The target was a toxin from Mycobacteriales, possibly a single domain of it: MTVSRYTVNITSTARKELAKIVRANAQLGKQLGSAIDALADNPRPHGCKKLQSVEGYRIRVREYRVLYTVSDAAITVQVFRVSKRGAAY

The starting nanobody, numbered sequentially along its chain, was: EVQLLESGGGEVQPGGSLRLSCAASGFTFDDDFSSWYRQAPGKQREWVSVILSGGITNYAESVKGRFTISRDNAKNTLYLQMSSLRAEDTAVYYCVRYGYKNIGTRLKWLEYWGQGTLVTVKP

The predicted pose of the binder on its target:
Amino acid sequence: MTVSRYTVNITSTARKELAKIVRANAQLGKQLGSAIDALADNPRPHGCKKLQSVEGYRIRVREYRVLYTVSDAAITVQVFRVSKRGAAY
Amino acid sequence: EVQLLESGGGEVQPGGSLRLSCAASGFTFDDDFSSWYRQAPGKQREWVSVILSGGITNYAESVKGRFTISRDNAKNTLYLQMSSLRAEDTAVYYCVRYGYKNIGTRLKWLEYWGQGTLVTVKP
């Protein structure tokens, strides 16, 4: 009946991207962390979109996108990118 | 349990120097960011400087070349060396330690603030 809470992992690439954001704006880092953690409760929240070119989904937090994969079999979410919309960031 | 103990504030003449210290205990992070913020009376709190776990530093433009952030990992202590102080540097200075930590299945943003230490640069 109750859906299990997913394990959320963050790749080294995504952690480096988060570190750059936190350095420039700690409050945005907090908001991103909260949104990423919430994926453990619901990996496909309202407003997520399935990616076209690669496996996974994205959610938006302010001007940033969080890209992640979901394995329902392993009950795991893996965040693999965090980037600014329209930038190489 | 969690403690941030700031010291080193006081009164100084323009052009003077102070070294702020912030000893920390009772917490760890998977990724650790350490910063100084300051708040002058009647003004918004502003970021001063940050040091990342890898040792990369960054500074607000208003303090570049005058302030140096450093960290002693063995003592878990954050420092801010301030020189060429000006009247506009008068503020309460806060040590902040923050970062992400995995606790069970949760990714937590943890943020700890010191009580602040007053720096007064006499006009």
């Amino acid at each position: 009946m109750t859906v299990s809470r997913y394990t959320v992992n963050i790749t080294s690439t995504a952690r480096k991207e988060l570190a750059k954001i936190v350095r420039a704006n700690a409050q945005l880092g907090k908001q991103l962390g909260s949104a990423i953690d919430a994926l453990a409760d619901n990996p496909r929240p309202h407003g997520c979109k399935k990616l076209q070119s690669v496996e996974g989904y994205r959610i938006r937090v302010r001007e940033y996108r969080v890209l992640y994969t979901v394995s329902d079999a392993a009950i795991t979410v893996q965040v693999f990118r965090v980037s600014k919309r329209g930038a190489a960031y | 349990e969690v403690q941030l103990l700031e010291s080193g504030g006081g009164e100084v003449q323009p052009g003077g120097s102070l070294r702020l210290s912030c000893a920390a205990s009772g917490f760890t992070f998977d990724d650790d960011f350490s910063s100084w913020y300051r708040q002058a009376p009647g003004k918004q709190r502003e970021w001063v400087s940050v040091i990342l776990s890898g040792g990369i530093t960054n500074y607000a433009e208003s303090v570049k070349g005058r302030f140096t952030i450093s960290r002693d990992n063995a003592k878990n202590t954050l420092y801010l060396q301030m020189s060429s102080l000006r009247a506009e540097d008068t503020a309460v200075y806060y040590c902040v330690r923050y970062g992400y930590k995995n606790i069970g299945t949760r990714l937590k943003w943890l943020e700890y603030w010191g009580q602040g230490t007053l720096v007064t640069v006499k006009p």

All structures and changes in binding described here came from prediction, not experiment.

## Mutant 1

The binder's CDR3 loop received the swap L to R at position 107, which was inferior by the score to the parent, the best design so far. Neither had a reliable placement on the target, so contacts could not explain the difference.

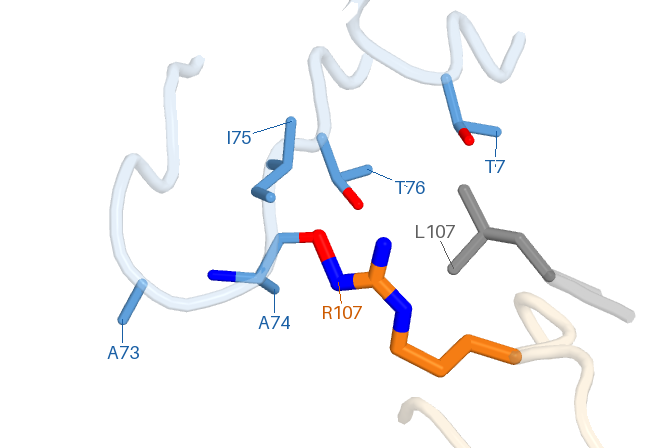
L to R at position 107 near target T7 and I75, with the parent overlaid on the mutant's pose (old side chain gray, new orange, target residues blue). Only one of the repeated predictions is pictured each time, with dashes for its possible hydrogen bonds; the description keeps to bonds found in a majority of the models.

## Mutant 2

Swapping R to W at position 106 made the binder less likely to bind, by the model. A positive charge in CDR3 gave way to a large aromatic ring, but the binding mode remained uncertain.

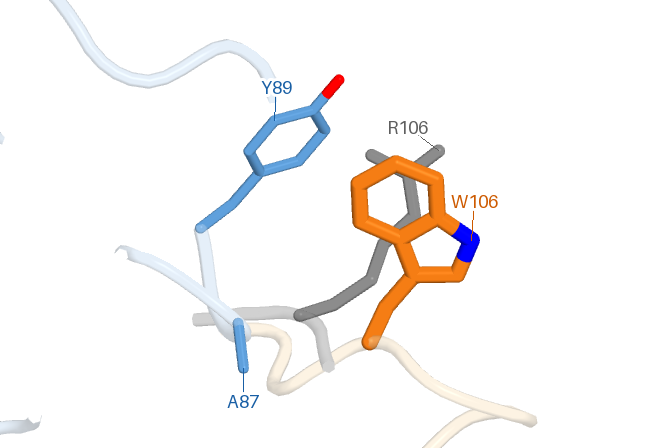
R to W at position 106 near target A87 and Y89, with the parent overlaid.

## Mutant 3

With Y to R at position 100, also in CDR3, the modelled interaction got weaker. This opposite trade, a ring for a charge, likewise gave no dependable contacts to interpret.

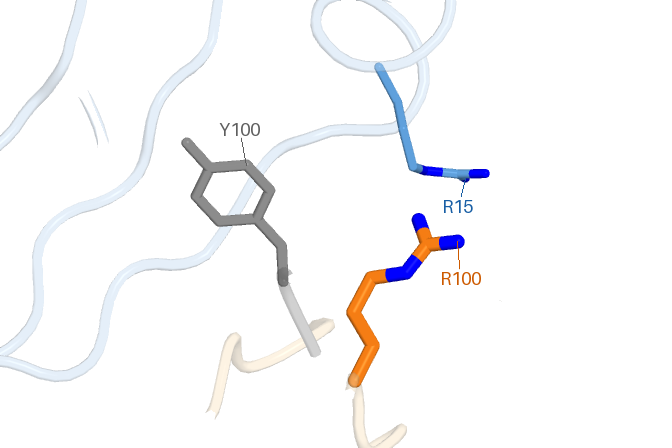
Y to R at position 100 near target R15, with the parent overlaid.

## Mutant 4

The swap Y to F at position 100 was inferior by the score. Only a hydroxyl was removed, which suggested that this group mattered, although no partner could be assigned to it.

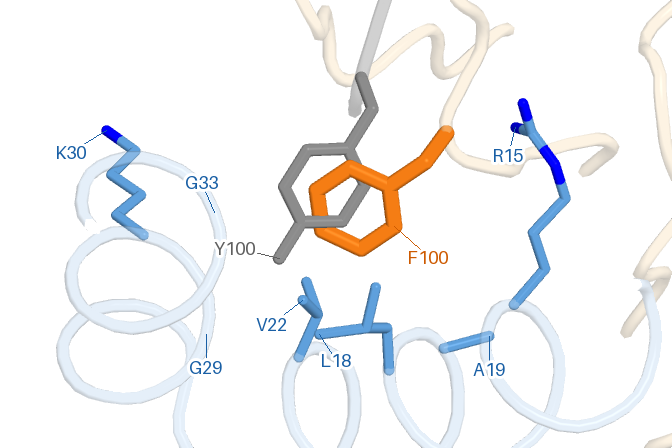
Y to F at position 100 among target L18, V22, G29 and G33.

## Mutant 5

Pairing Y to F at position 100 with T to G at position 105 weakened the modelled interaction. Glycine generally loosens a loop, but the complex was too uncertain to reveal a cause.

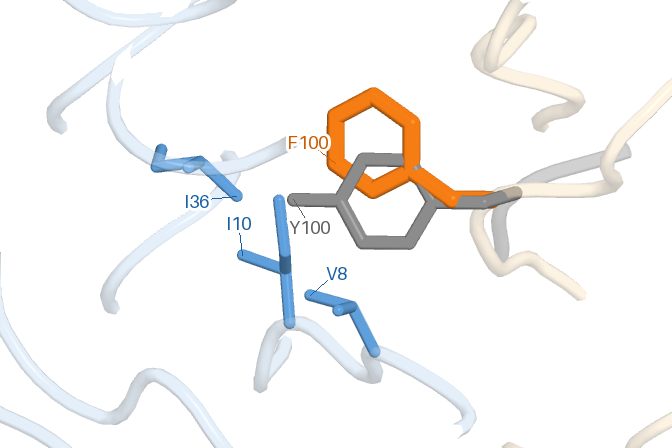
Y to F at position 100 near target V8, I10 and I36, with the parent overlaid.

## Mutant 6

After W to G at position 109, binding was less likely, by the model. CDR3 lost an entire aromatic side chain, and the binder still had no settled orientation.

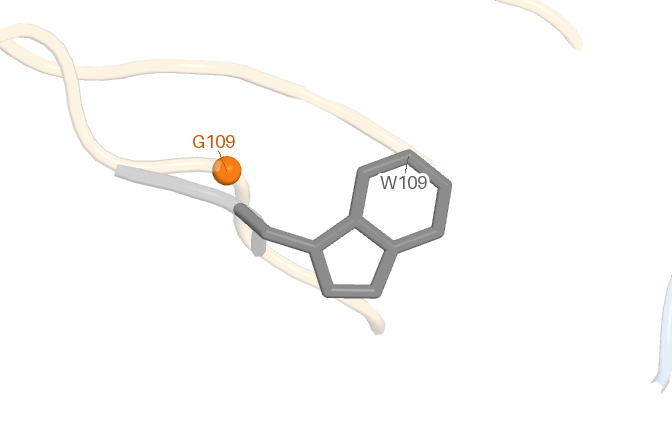
W to G at position 109, with the parent overlaid and no target residue close enough to draw.

## Mutant 7

The mutant carrying Y to H at position 100 was inferior by the score. Histidine offered a smaller, more polar ring, whose contacts could not be established.

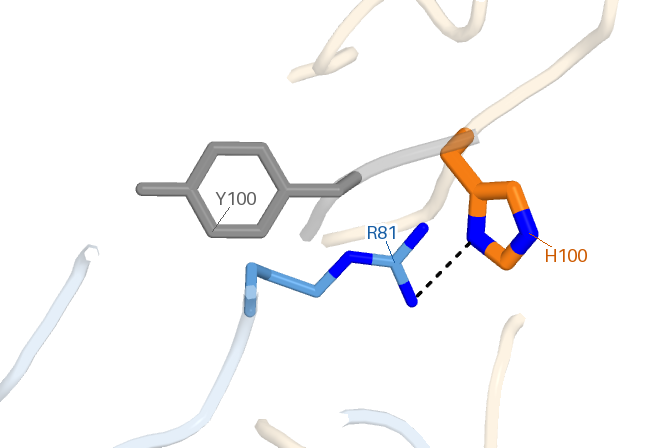
Y to H at position 100 near target R81, with the parent overlaid.

## Mutant 8

Two swaps, D to Q at position 30 in CDR1 and R to N at position 106, gave a weaker modelled interaction. Both replaced charges with neutral amides, and no trustworthy structure explained the result. The starting design remained the parent.

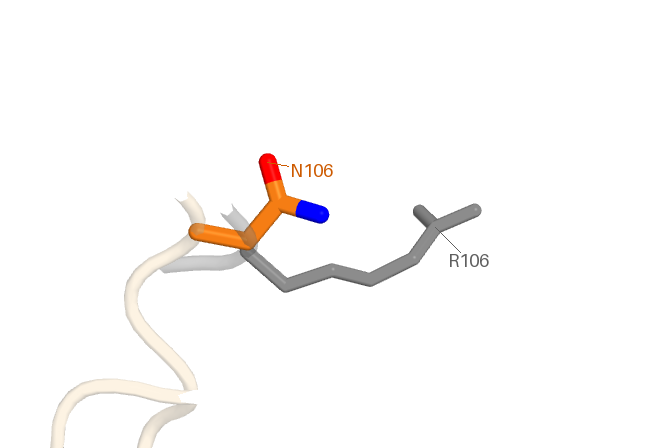
R to N at position 106, with the parent overlaid and no target residue within drawing range.

## Mutant 9

Combining L to D at position 52 with W to F at position 109 improved the modelled interface greatly. The binder now took up a well-defined position against a helical stretch of the target. In CDR2, D52 lay against target R23 and formed a salt bridge with it, while binder F109 rested on target G29 and K30.

A carboxylate complements arginine as leucine cannot, so the bridge plausibly anchored the complex, though this mutant did not separate the two swaps. Both passed into the new parent.

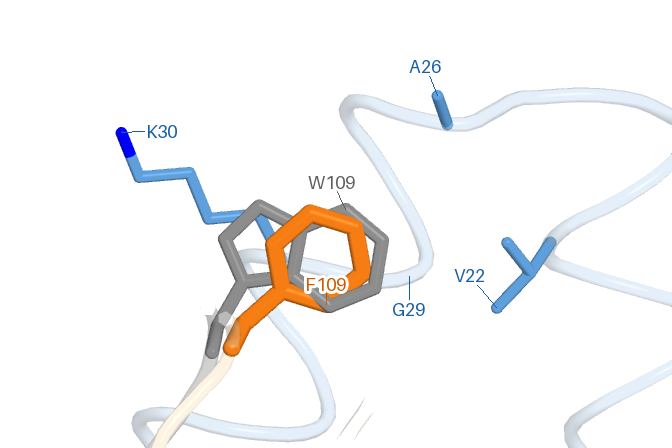
W to F at position 109 beside target V22, A26, G29 and K30.

## Mutant 10

With I to V at position 56 and Y to F at position 100, the modelled interface deteriorated. In CDR2, valine touched target R23 as isoleucine had. Binder F100 kept the ring's contacts with target L18, V22 and G33 but lost tyrosine's hydrogen bond to the backbone of target G29. That loss was a likely cause, consistent with mutant 4, although the shorter valine may have contributed.

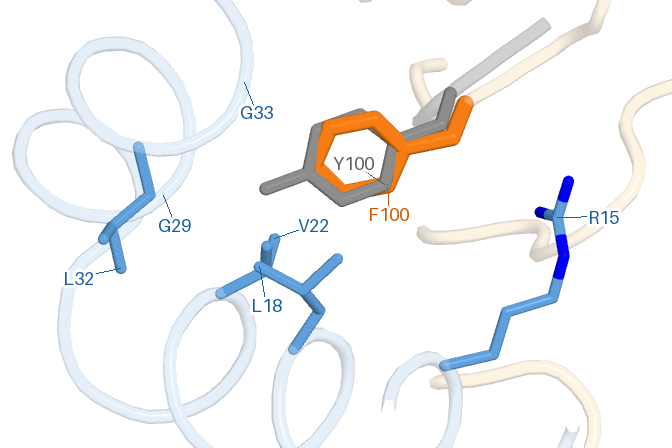
Y to F at position 100 among target L18, V22, G29 and G33.

## Mutant 11

The swaps T to P at position 105 and L to F at position 107 were together superior by the score. Binder L107 had touched target I10 and I36. Phenylalanine kept these, added target V8, L18 and G33, and retained the hydrogen bond from its backbone to target D37. The larger ring appeared to fill a hydrophobic patch between strand and helices more completely.

Binder P105 gave up threonine's hydrogen bonds to target R5, but lay against R5 and T7 and made a backbone-to-backbone hydrogen bond with V8. Binder N102 also gained a bond to that V8 backbone. Proline may have steadied the loop along the strand, but neither swap could be credited alone. Both were carried forward.

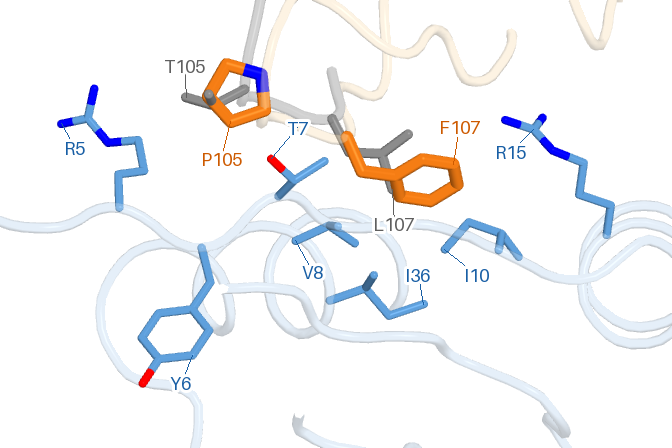
T to P at position 105 and L to F at position 107 beside target T7, V8, I10 and I36.

## Mutant 12

Swapping Y to H at position 100 and R to L at position 106 made binding far less likely, by the model, and the binder lost its defined placement. In the parent, R106 had formed salt bridges with target D37 and D41, bonded to the D37 backbone and touched A40. Leucine could not pair with those acids, which probably outweighed any relief of repulsion from nearby target R5. Histidine may also have been too short to reach target G29 as tyrosine had.

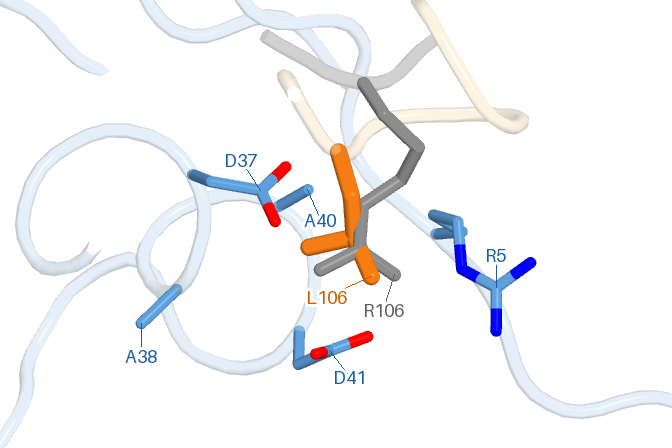
R to L at position 106 near target R5, D37 and D41, laid onto the parent's pose.

## Mutant 13

With F to Y at position 33 and F to N at position 107, the modelled interaction got much weaker, and no reliable arrangement remained. Binder F33, in CDR1, had rested on target A19, V22 and R23, while F107 had covered the patch around target I10 and I36. Both swaps brought polar groups to largely nonpolar surfaces, where shedding water was presumably costly.

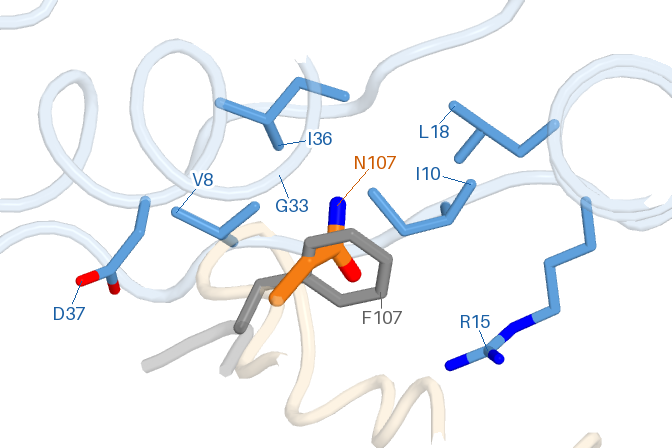
F to N at position 107 near target V8, I10, L18 and I36, laid onto the parent's pose.

## Mutant 14

The pair D to R at position 52 and R to Y at position 106 was far inferior by the score. The new contacts were uncertain, but the old ones suggested why. Arginine put a positive charge where aspartate had paired with target R23, and neutral tyrosine could not replace the salt bridges to target D37 and D41.

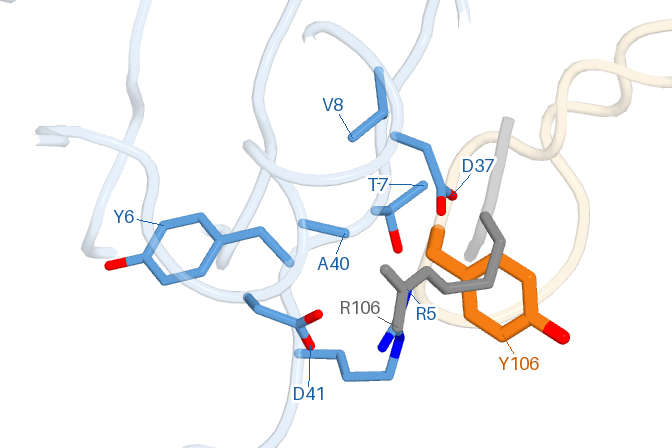
R to Y at position 106 near target R5, D37, A40 and D41.

## Mutant 15

After D to T at position 30 and F to L at position 33, the modelled interface deteriorated sharply. Binder D30 had only grazed target R15, and threonine made no consistent contact, but neighbouring binder D31 lost its salt bridge to R15. Binder L33 still met target V22 and R23 but no longer reached A19. Reduced packing, a shift in CDR1, or both could have been responsible.

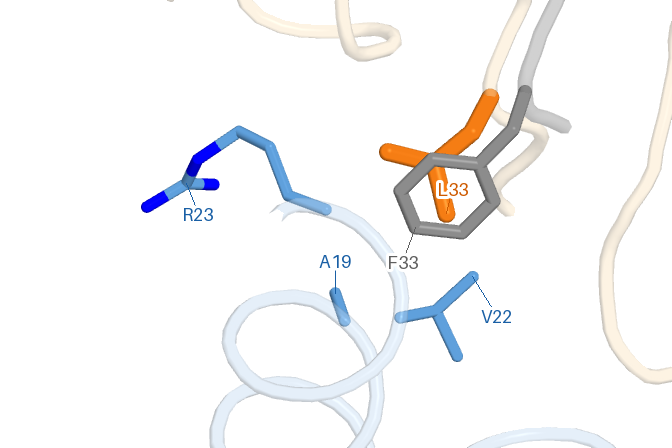
F to L at position 33 beside target A19, V22 and R23.

## Mutant 16

The single swap F to W at position 109 strengthened the modelled interaction and was kept in the parent. Tryptophan preserved the contacts with target G29 and K30 and extended to V22 and A26. Small glycine and alanine residues leave a helix surface open, which probably suited the broader ring. Because this restored the starting residue, it also suggested that D52 had driven the gain in mutant 9.

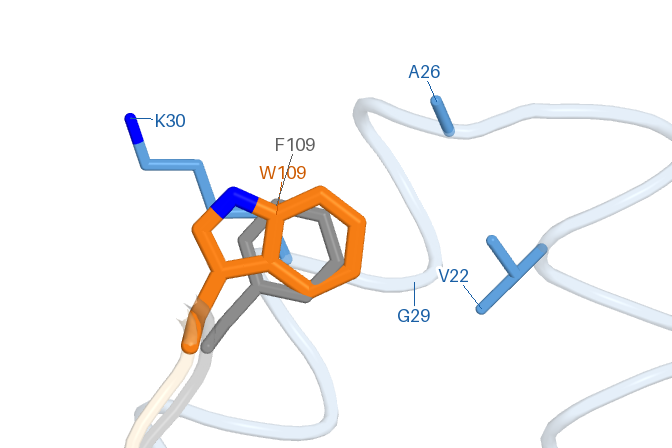
F to W at position 109 beside target V22, A26, G29 and K30.

## Mutant 17

Swapping Y to V at position 100 and P to Y at position 105 left the binder far less likely to bind, by the model. Valine merely brushed target R15 and L18, losing tyrosine's close packing and its hydrogen bond to target G29. Binder Y105 touched target R5, T7 and A40 but lacked proline's backbone bond to V8.

The loop seemed to shift as well. Although binder F107 gained contact with target D37, binder K108 stopped packing against that residue, R106 lost its bond to the D37 backbone, and W109 lost contact with target A26.

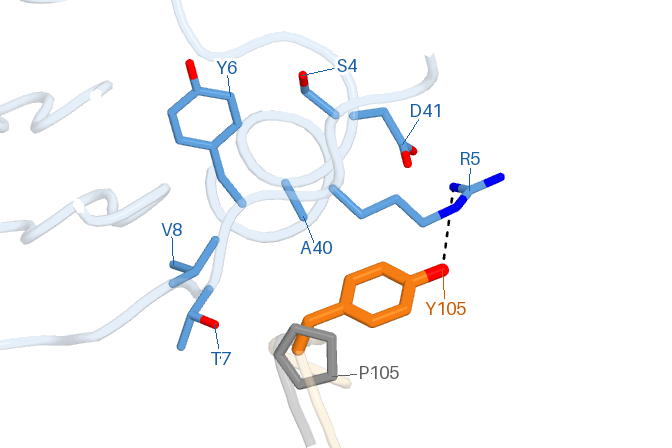
P to Y at position 105 near target R5, T7, V8 and A40.

## What the predictions favored

The best design was mutant 16, far superior by the score to the start and differing from it at D52, P105 and F107: EVQLLESGGGEVQPGGSLRLSCAASGFTFDDDFSSWYRQAPGKQREWVSVIDSGGITNYAESVKGRFTISRDNAKNTLYLQMSSLRAEDTAVYYCVRYGYKNIGPRFKWLEYWGQGTLVTVKP

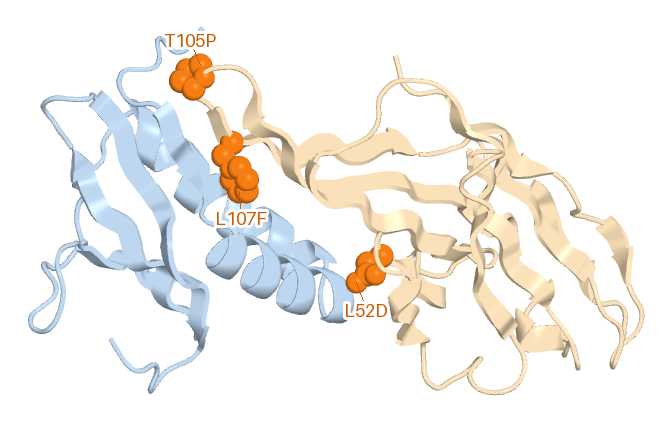
The final complex, with the target pale blue, the binder pale orange and side chains that differ from the start as orange spheres.

The predictions favored large aromatic side chains over the target's nonpolar surface. Binder F33 and W109 covered the helical region around target V22, assisted by Y98, while F107 spanned strand and helices. Binder Y100 supplied both a ring and a hydrogen bond to target G29, and no replacement tried there was favored. Along the strand, binder P105 and N102 bonded to the backbone of target V8.

Around this core, the model preferred complementary charges: acidic binder D31 and D52 facing target R15 and R23, and basic R106 and K108 facing target D37, with R106 also reaching D41. The binder's aliphatic V50 and I56 added packing against target R23. Although much of the evidence came from paired swaps, the predictions argued against shrinking the aromatic residues, making position 107 polar, and removing or reversing the charges at positions 52 and 106.